# Mutating a nanobody against isochorismatase

The target is isochorismatase: MPAKNADLHGSAPDKCEVALLIIDMINDLEFPEGEMILPQALKVAKRIAALKARSVEAGVPVIYVNDNFGRWRSDFSAQVDHCLHDGVRGEKLTELLQPGTDDYFVLKPKHSGLYSTSLELLLDYLQARTLILTGIAGNICVLFTANDAYQRDFHLLVPADCTASNTCAENEAALEQMKLVLKADTRAAAEIELPRPGATGTKAQHRGSSGLVAGNCLLSQRDNGM

The starting nanobody, numbered sequentially along its chain: QLQLVESGGGLVQPGGSLRLSCEASGFSVSDFTPAWYRQAPGKQRELVAFILDGGQTVYADSVKGRFTISRDNAKNTVYLQMNSLRPEDTAIYYCAKHEHYSGSRSTVYWGKGTPVTVSS

Backbone model:
Amino acid sequence: MPAKNADLHGSAPDKCEVALLIIDMINDLEFPEGEMILPQALKVAKRIAALKARSVEAGVPVIYVNDNFGRWRSDFSAQVDHCLHDGVRGEKLTELLQPGTDDYFVLKPKHSGLYSTSLELLLDYLQARTLILTGIAGNICVLFTANDAYQRDFHLLVPADCTASNTCAENEAALEQMKLVLKADTRAAAEIELPRPGATGTKAQHRGSSGLVAGNCLLSQRDNGM
Amino acid sequence: QLQLVESGGGLVQPGGSLRLSCEASGFSVSDFTPAWYRQAPGKQRELVAFILDGGQTVYADSVKGRFTISRDNAKNTVYLQMNSLRPEDTAIYYCAKHEHYSGSRSTVYWGKGTPVTVSS
């Protein structure tokens, strides 16, 4: 089993059938709709952070796929620094999800992480066949990345509690589209079984029917008595 | 016309260094993911190094810490600095450009290759 060089790459193996994508969470949210998405984005950032911690423990590579906003075309570190230290709306997202030394990052010019980027080569290098897609916005960058991944024959896990859109309704519609049309598994992040070599016997990597979790979108609950 | 021209290969002693160059013409390097591959006699071609969007470099485990990929966009050129060379690094080295493609799949463009021999 190859080991990473401690100077450059940390101690985890590179290759894994599963990769975790964190889409547009390193984000200053200074665009006009940023106030709308922030409460939901904070909710899912906590869920993504927990999933990331499990992924790192399991040796699942973590890839930040982030809009460059036309400003950080070659310097993701400058983007992270801006989000942490310049007093921006999205600071807490970056605090919760700071990239580690072993994480990968890909800057994208458009909505899809697979459009006009090096992501496809990275995923091929990692030997990934299943993608766990998380981040914002569920109905935009997550959906468009999912569509491009589906066209490339990736299997998709899109945990329902790890995406956010400007509204709960938009996010739920996007998740339903991905589930029905892109065959995405939208179970909650805690229900995802991550790969661990040597423990594959009776373990099922896919469990049950849909386990859609609507913890951050409870329209029927919010309408009661309000 | 799309061309990739590698140079800098040759014979070198174990522990030595070489710098490979790959000059691209007929396209912009910003539309491609630059990569180096190698093929040893009797083996399949393998990925050695590539540059992600945003500048992060990625290396095969067998060359980490010894090889460095870089690019100079003004010269439309990609480099592979190879240090601490070992006999098992003997191969034909290929420059490759992975075309960024909208829609479905990328295309890989290959150079002709430059031979590298590491022996005493």

All structures and binding outcomes described here come from computational prediction, and none has been measured.

Step 1. The predicted binding outcome for Y59L, H100R, Y101N and S104G, with the starting design as the reference, is a gain. In the binder's CDR3, Tyr101 only grazes the target, whereas Asn101 makes a main-chain hydrogen bond with target Ser116 and also bonds to Glu120. Arg100 rests on target Ser116 and Thr117 as the histidine does, but without its hydrogen bond, and Gly104 gives up a backbone bond to target Arg152. Leu59 keeps the backbone bond to target Tyr125, which needs no particular side chain. Asn101 may outweigh the losses, though its effect is not isolated. This variant becomes the reference.

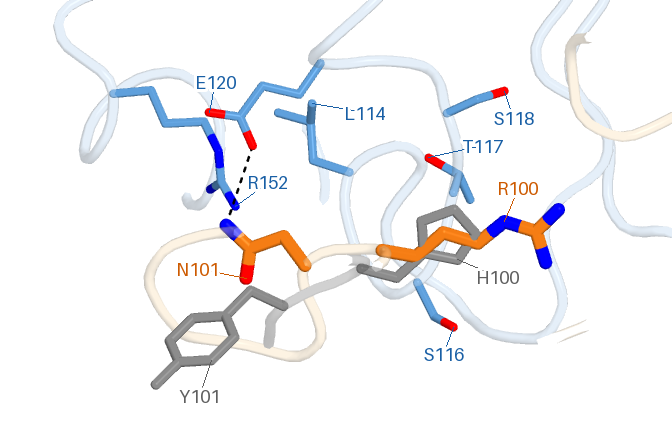
H100R and Y101N beside target Ser116, Thr117, Glu120 and Arg152, with old side chains gray, new ones orange and target residues blue. The close-ups each come from a single predicted structure, whose polar contacts are dashed; the discussion ignores those that don't recur across predictions.

Step 2. The F50Y, L52V, N101G and S102T variant's predicted affinity for the target decreases sharply. The binder cannot be placed reliably, so we can reason only from the reference. There, its Phe50 lies against target Leu121, Leu122 and Tyr125, and its Leu52 against Val106 and Leu122. Adding a hydroxyl and shortening the leucine could spoil this hydrophobic fit, while Gly101 may loosen CDR3 beside target Ser116. The reference stands.

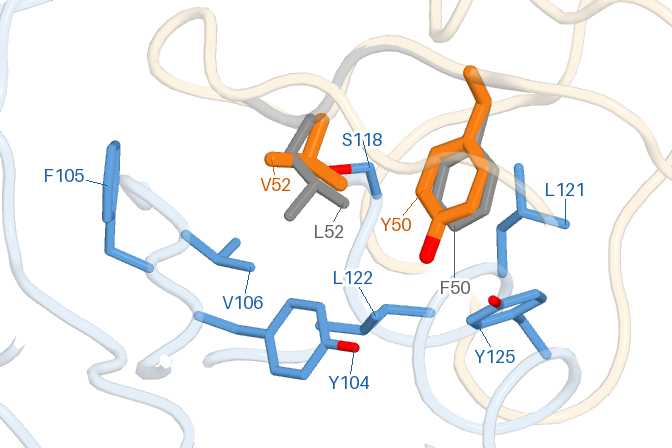
F50Y and L52V laid onto the reference pose, near target Val106, Leu121, Leu122 and Tyr125.

Step 3. Modelling D53N with G54H suggests poorer binding to the target. The binder's Asp53 hydrogen-bonds to the backbone and side chain of target Ser118. Asn53 keeps much of that network and reaches the backbone of target Leu107, but drops the side-chain bond to the serine. His54 replaces a glycine with only glancing contacts, settling against target Phe105 and Leu107 and bonding to the Phe105 backbone. Elsewhere, binder Thr33 and Leu52 gain contacts with Ser118, but Leu52 leaves target Val106 and Asn101 loses target Glu120. These trades do not clearly explain the decline, and the pair is not kept.

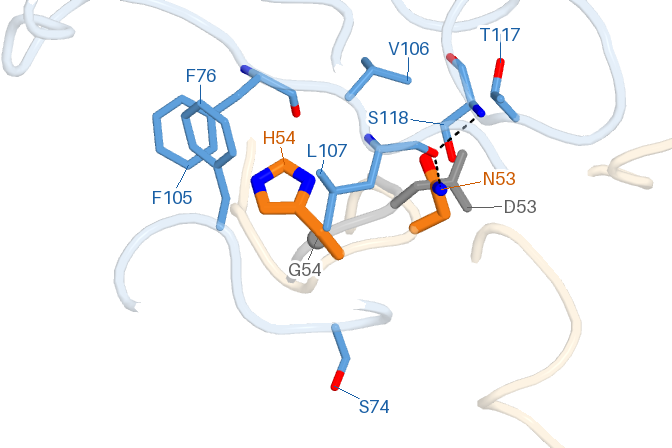
D53N and G54H with target Phe105, Leu107, Thr117 and Ser118.

Step 4. With F50T, G54Y, N101E and S106K in place, predicted binding falls steeply, and no dependable complex emerges. Threonine is probably too small to cover the target's Leu121, Leu122 and Tyr125 as Phe50 does. Glu101 would also bring a negative charge to where the asparagine bonds to target Glu120. Tyr54 and Lys106 add bulk at binder positions that only brush the surface. Any of these could contribute, and all are dropped.

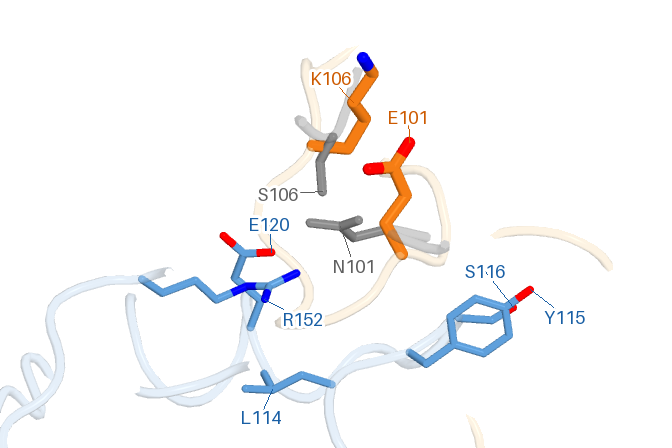
N101E and S106K laid onto the reference pose, near target Ser116, Glu120 and Arg152.

Step 5. What is modelled here is F50M, D53E, G54A and S102R, and the set appears to impair binding severely. The variant's placement is uncertain. Methionine keeps binder position 50 hydrophobic but lacks the flat ring that meets the target's leucines. Glu53 keeps the aspartate's charge, yet its extra methylene may overshoot target Ser118. Ala54 restricts the binder's backbone, and Arg102 puts a long cation where a serine sits against target Tyr115. Nothing is carried forward.

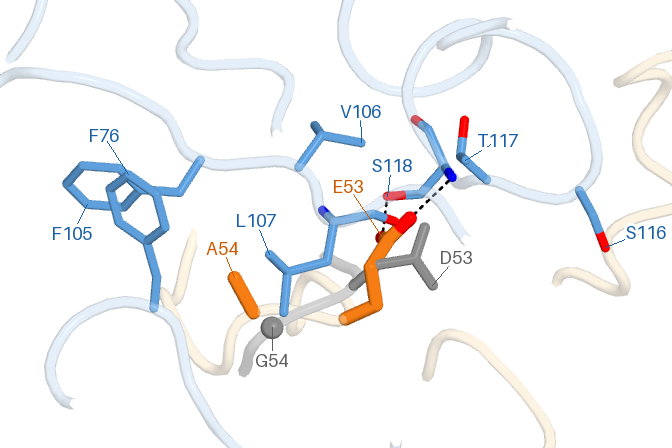
D53E and G54A with target Phe105, Leu107, Thr117 and Ser118.

Step 6. The computed outcome for F50M, Q56I, L59W and G103L, compared with the reference, is a large loss, with no trustworthy binding geometry. Besides removing the Phe50 ring again, the set takes away binder Gln56, which lies along target Tyr104 and Phe105 and bonds to the backbone of Asp103 and Phe105. An isoleucine side chain cannot make such bonds. Binder Leu59 bonds through its backbone and Gly103 has no lasting contact, so positions 50 and 56 are the likelier causes. The reference is unchanged.

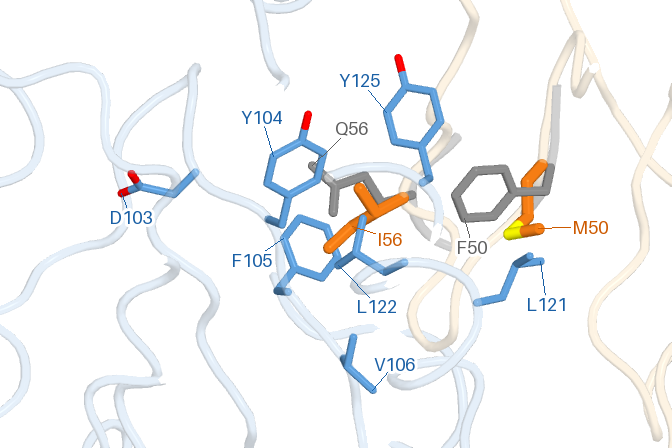
Q56I and F50M laid onto the reference pose, near target Asp103, Tyr104, Phe105, Leu122 and Tyr125.

Step 7. The T33N, L52Y, D53E and N101S variant's expected affinity decreases greatly, and its position on the target is unresolved. In the reference, binder Thr33 and Asp53 converge on target Ser118, with Leu52 alongside on target Val106 and Leu122. Enlarging all three plausibly crowds that spot, while Ser101 may be too short to reach target Glu120. The set is discarded.

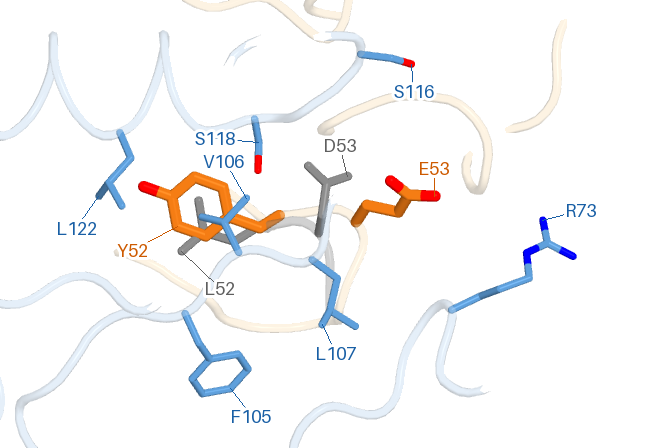
L52Y and D53E laid onto the reference pose, near target Val106, Leu107, Ser118 and Leu122.

Step 8. Modelling T33L, D53Y, L59I and S102R suggests much poorer binding, again without a reliable pose. The binder's Leu33 and Tyr53 would put bulky groups where small polar ones fit around target Ser118, and tyrosine is unlikely to reproduce the aspartate's short-range hydrogen bonds. Ile59 could in principle keep the backbone bond to target Tyr125, while Arg102 may disturb the contact with target Tyr115. The design from step 1 remains the reference.

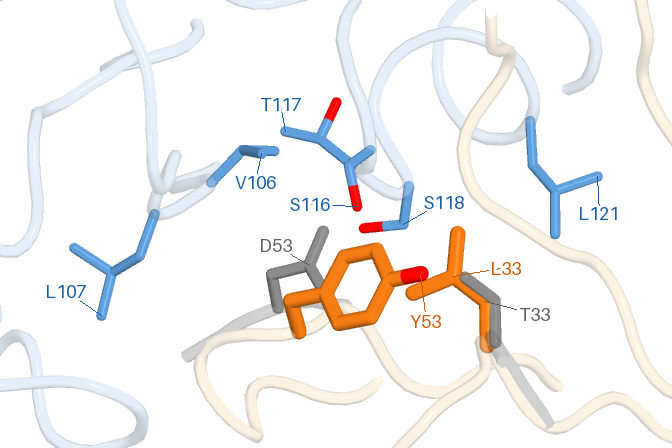
D53Y and T33L laid onto the reference pose, near target Leu107, Thr117, Ser118 and Leu121.

Step 9. With D53N, T57H, V58I and R100S in place, predicted binding rises. This time the binder's Asn53 keeps all the aspartate's contacts with target Leu107, Thr117 and Ser118, so the charge seems dispensable. Where Arg100 leans on target Ser116 and Thr117, Ser100 hydrogen-bonds to the backbone of Leu114 and pairs main chain to main chain with Ser116. Binder Asn101 releases Ser116 and Glu120, and both it and Gly104 now bond through their backbones to target Arg152. Ile58 covers target Tyr104 and Tyr125 as valine does, and His57 makes no persistent contact. A better-seated CDR3 is one plausible explanation, and fuller packing at 58 is another. All four mutations enter the reference.

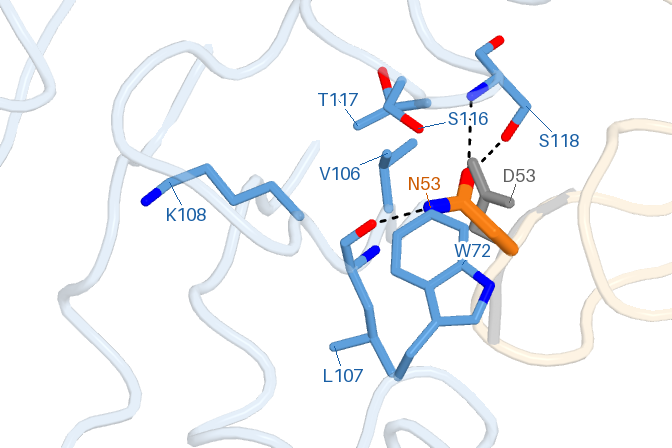
D53N with target Leu107, Ser116, Thr117 and Ser118.

Step 10. What is modelled next is G55E with S100R, and the pair appears to weaken binding greatly. Binder Gly55 has no stable partner, whereas Glu55 reaches target Lys4, Asp75 and Phe105 and bonds to the backbone of Asn5, Asp75 and Phe76. That brings its carboxylate near the like charge of Asp75. Arg100 forfeits the serine's bonds to target Leu114 and Ser116, and binder Asn53 loses Thr117 and part of its hold on Ser118. The new contacts apparently fail to compensate here, though the two mutations cannot be judged separately. The reference stands.

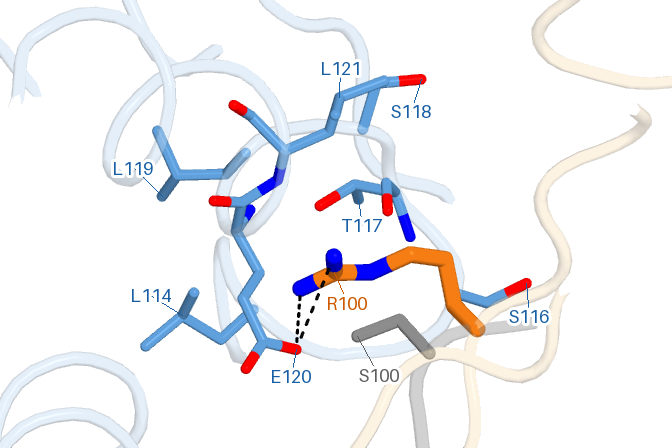
S100R with target Leu114, Ser116, Thr117 and Ser118.

Step 11. The predicted outcome for T33Q, N53F, I58W and S106H, relative to the reference, is a heavy loss, and the binder finds no convincing position. Its Phe53 has no side-chain donor or acceptor for target Ser118, and Gln33 adds length at the same site. Trp58 may be too large for the space against target Tyr104 and Tyr125. His106 replaces a serine that, in this reference, hydrogen-bonds to target Glu120. None of these is retained.

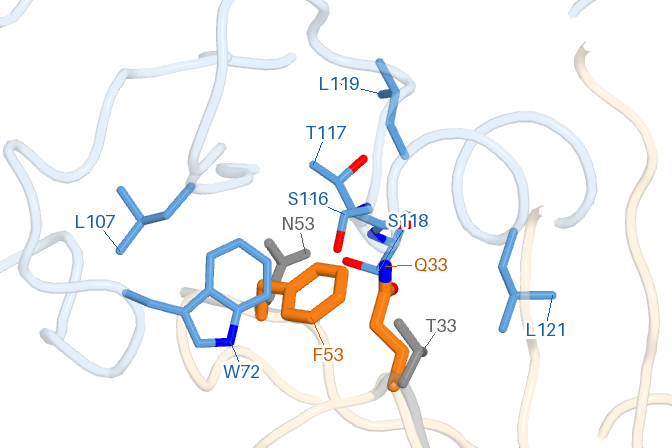
N53F and T33Q laid onto the reference pose, near target Leu107, Thr117, Ser118 and Leu121.

Step 12. The G54H and G55E variant's predicted affinity increases. In place of glycines with little contact, binder His54 lies against target Asp75, while Glu55 touches Asp75 and Ser77 and hydrogen-bonds to the serine's backbone and side chain. Those bonds may offset the repulsion from Asp75. Binder Asn53 trades Thr117 and its backbone-mediated bonds with Ser118 for the backbone of target Phe105, and binder Thr33 and Leu52 take up bonds to Ser118. Each mutation has appeared in a losing variant, so the benefit seems to depend on context, perhaps with His54 steering Glu55 toward Ser77. Both join the reference.

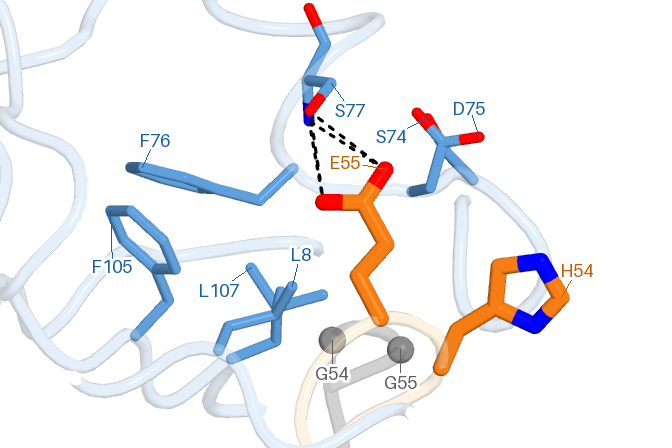
G55E and G54H with target Asp75, Phe76, Ser77 and Phe105.

Step 13. Modelling E55G with G104Y suggests far poorer binding. Returning binder position 55 to glycine removes its contacts with target Asp75 and Ser77. The binder also shifts, its Leu52 losing target Tyr104 and the bond to Ser118, and its Asn53 losing the bond to Phe105. Tyr104 of the binder keeps the glycine's backbone bond to target Arg152, which points to the missing glutamate as the likelier cause without clearing the tyrosine. The reference keeps Glu55 and Gly104.

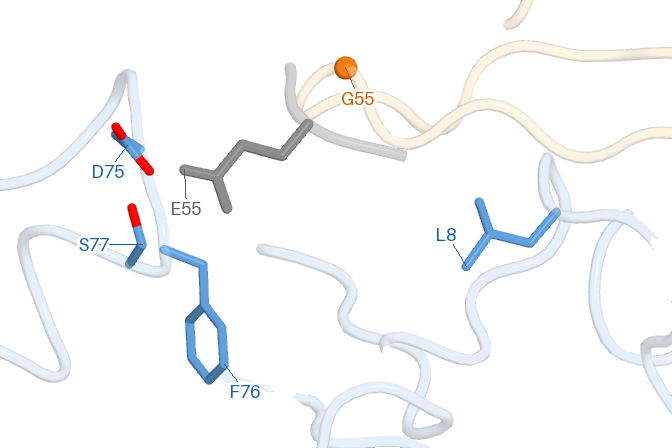
E55G with target Leu8, Asp75, Phe76 and Ser77.

Step 14. With I58V, S102Y, G104T and S106Y in place, computed binding falls a long way. Binder Ile58 spans target His9, Tyr104 and Tyr125, but valine, a carbon shorter, reaches only Tyr125. Thr104 loses the backbone bond to target Arg152. The binder's new tyrosines do find partners: Tyr102 lies on target Tyr115 and Asp148, and Tyr106 exchanges the serine's bond to Glu120 for packing on Glu120 and Leu121 and a bond to Asp124. The added contact seemingly cannot replace what is lost, and the variant is set aside.

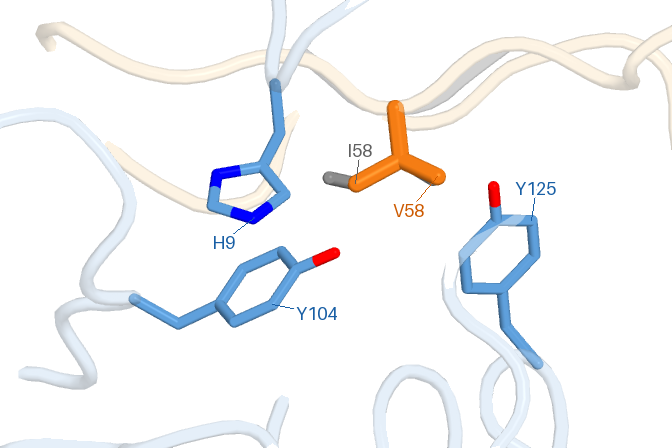
I58V with target His9, Tyr104 and Tyr125.

Step 15. What is modelled in this case is H57S, I58T, S102D and G103A, and it appears to impair binding badly, leaving no credible pose. Thr58 would offer a smaller, more polar surface to the rings of target His9, Tyr104 and Tyr125, and Asp102 could be repelled by target Asp148. Binder His57 only skims target Ala6 and Asp7, as Gly103 does Gln151, so their part is harder to read. The reference holds.

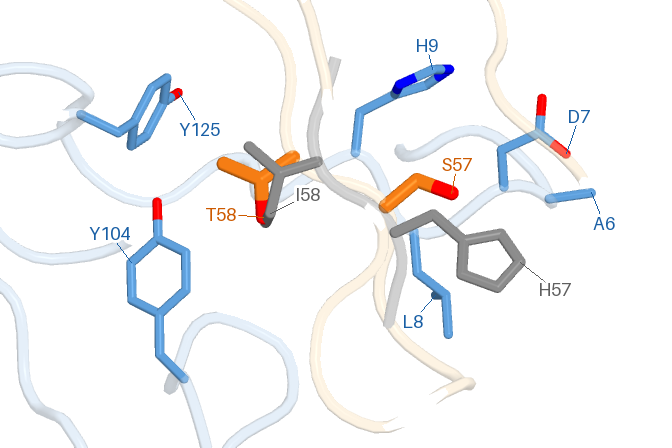
I58T and H57S with target Ala6, Asp7, His9, Tyr104 and Tyr125.

Step 16. The predicted outcome for E55G, H57L, I58V and N101Y, set against the reference, is a large loss. Binder Gly55 again lets go of target Asp75 and Ser77, and Val58 of target His9 and Tyr104. Binder Leu52 and Asn53 lose the same contacts as in step 13, although Asn53 and His54 pick up target Leu107 and Asn53 regains a bond to Ser118. Leu57 stays clear of the target and Tyr101 preserves the backbone bond to Arg152, so suspicion falls mainly on positions 55 and 58. These mutations are not kept.

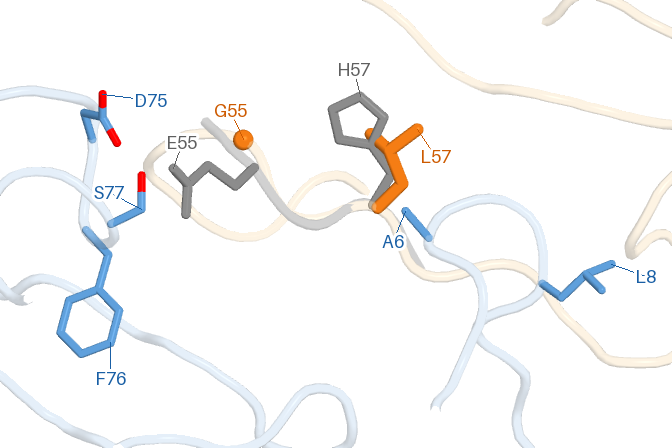
E55G and H57L with target Ala6, Leu8, Asp75 and Ser77.

Step 17. The A35V and S102K variant's modelled affinity decreases. Binder Val35 fits against target Leu121, which alanine scarcely reaches, while Lys102 loses the serine's faint contact with target Tyr115 and Asp148 and forms no salt bridge with the aspartate. These small changes do not account well for the result, and the reference stays as it is.

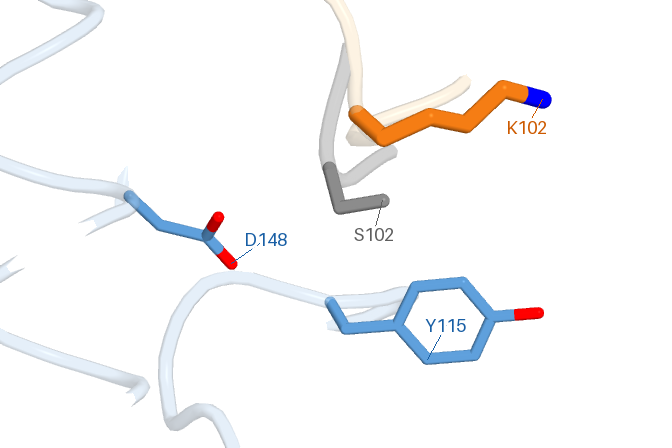
S102K with target Tyr115 and Asp148.

The best design overall is the one from step 12, predicted to bind far better than the start and with a confidently modelled interface. Relative to the starting nanobody, it carries D53N, G54H, G55E, T57H, V58I, Y59L, H100S, Y101N and S104G.

Its sequence is: QLQLVESGGGLVQPGGSLRLSCEASGFSVSDFTPAWYRQAPGKQRELVAFILNHEQHILADSVKGRFTISRDNAKNTVYLQMNSLRPEDTAIYYCAKHESNSGGRSTVYWGKGTPVTVSS

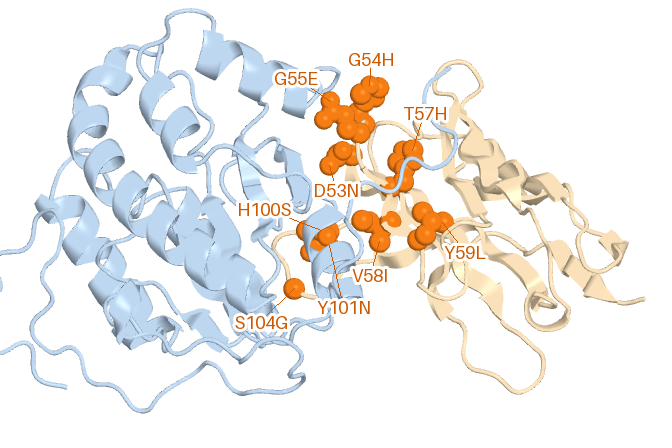
The whole final complex, with the target pale blue, the binder pale orange and the side chains that differ from the start as orange spheres.

Because every step changes several residues, the preferences at individual positions are inferences. The predictions favor a hydrophobic core built mainly from CDR2: the binder's Phe50 on target Leu121, Leu122 and Tyr125, its Leu52 on Tyr104 and Leu122, and its Ile58 across His9, Tyr104 and Tyr125. Binder Leu47 and His98 flank this core but are never varied.

Around the core, they favor polar side chains of the appropriate reach. On the binder, that means Thr33 at target Ser118, a compact Asn or Asp at 53, Gln56 along the backbone of target Asp103 and Phe105, and His54 together with Glu55 at target Asp75 and Ser77. In CDR3 they favor small residues, with Ser100 pairing with the backbone of target Ser116, Asn101 and Gly104 offering their backbones to target Arg152, and Ser106 bonding to target Glu120.

The predictions argue against replacing the binder's Phe50, enlarging positions 33 and 53, moving away from isoleucine at 58, or keeping only one of His54 and Glu55. They also disfavor bulk or charge at binder positions 102 to 106, even where a larger side chain touches more of the target.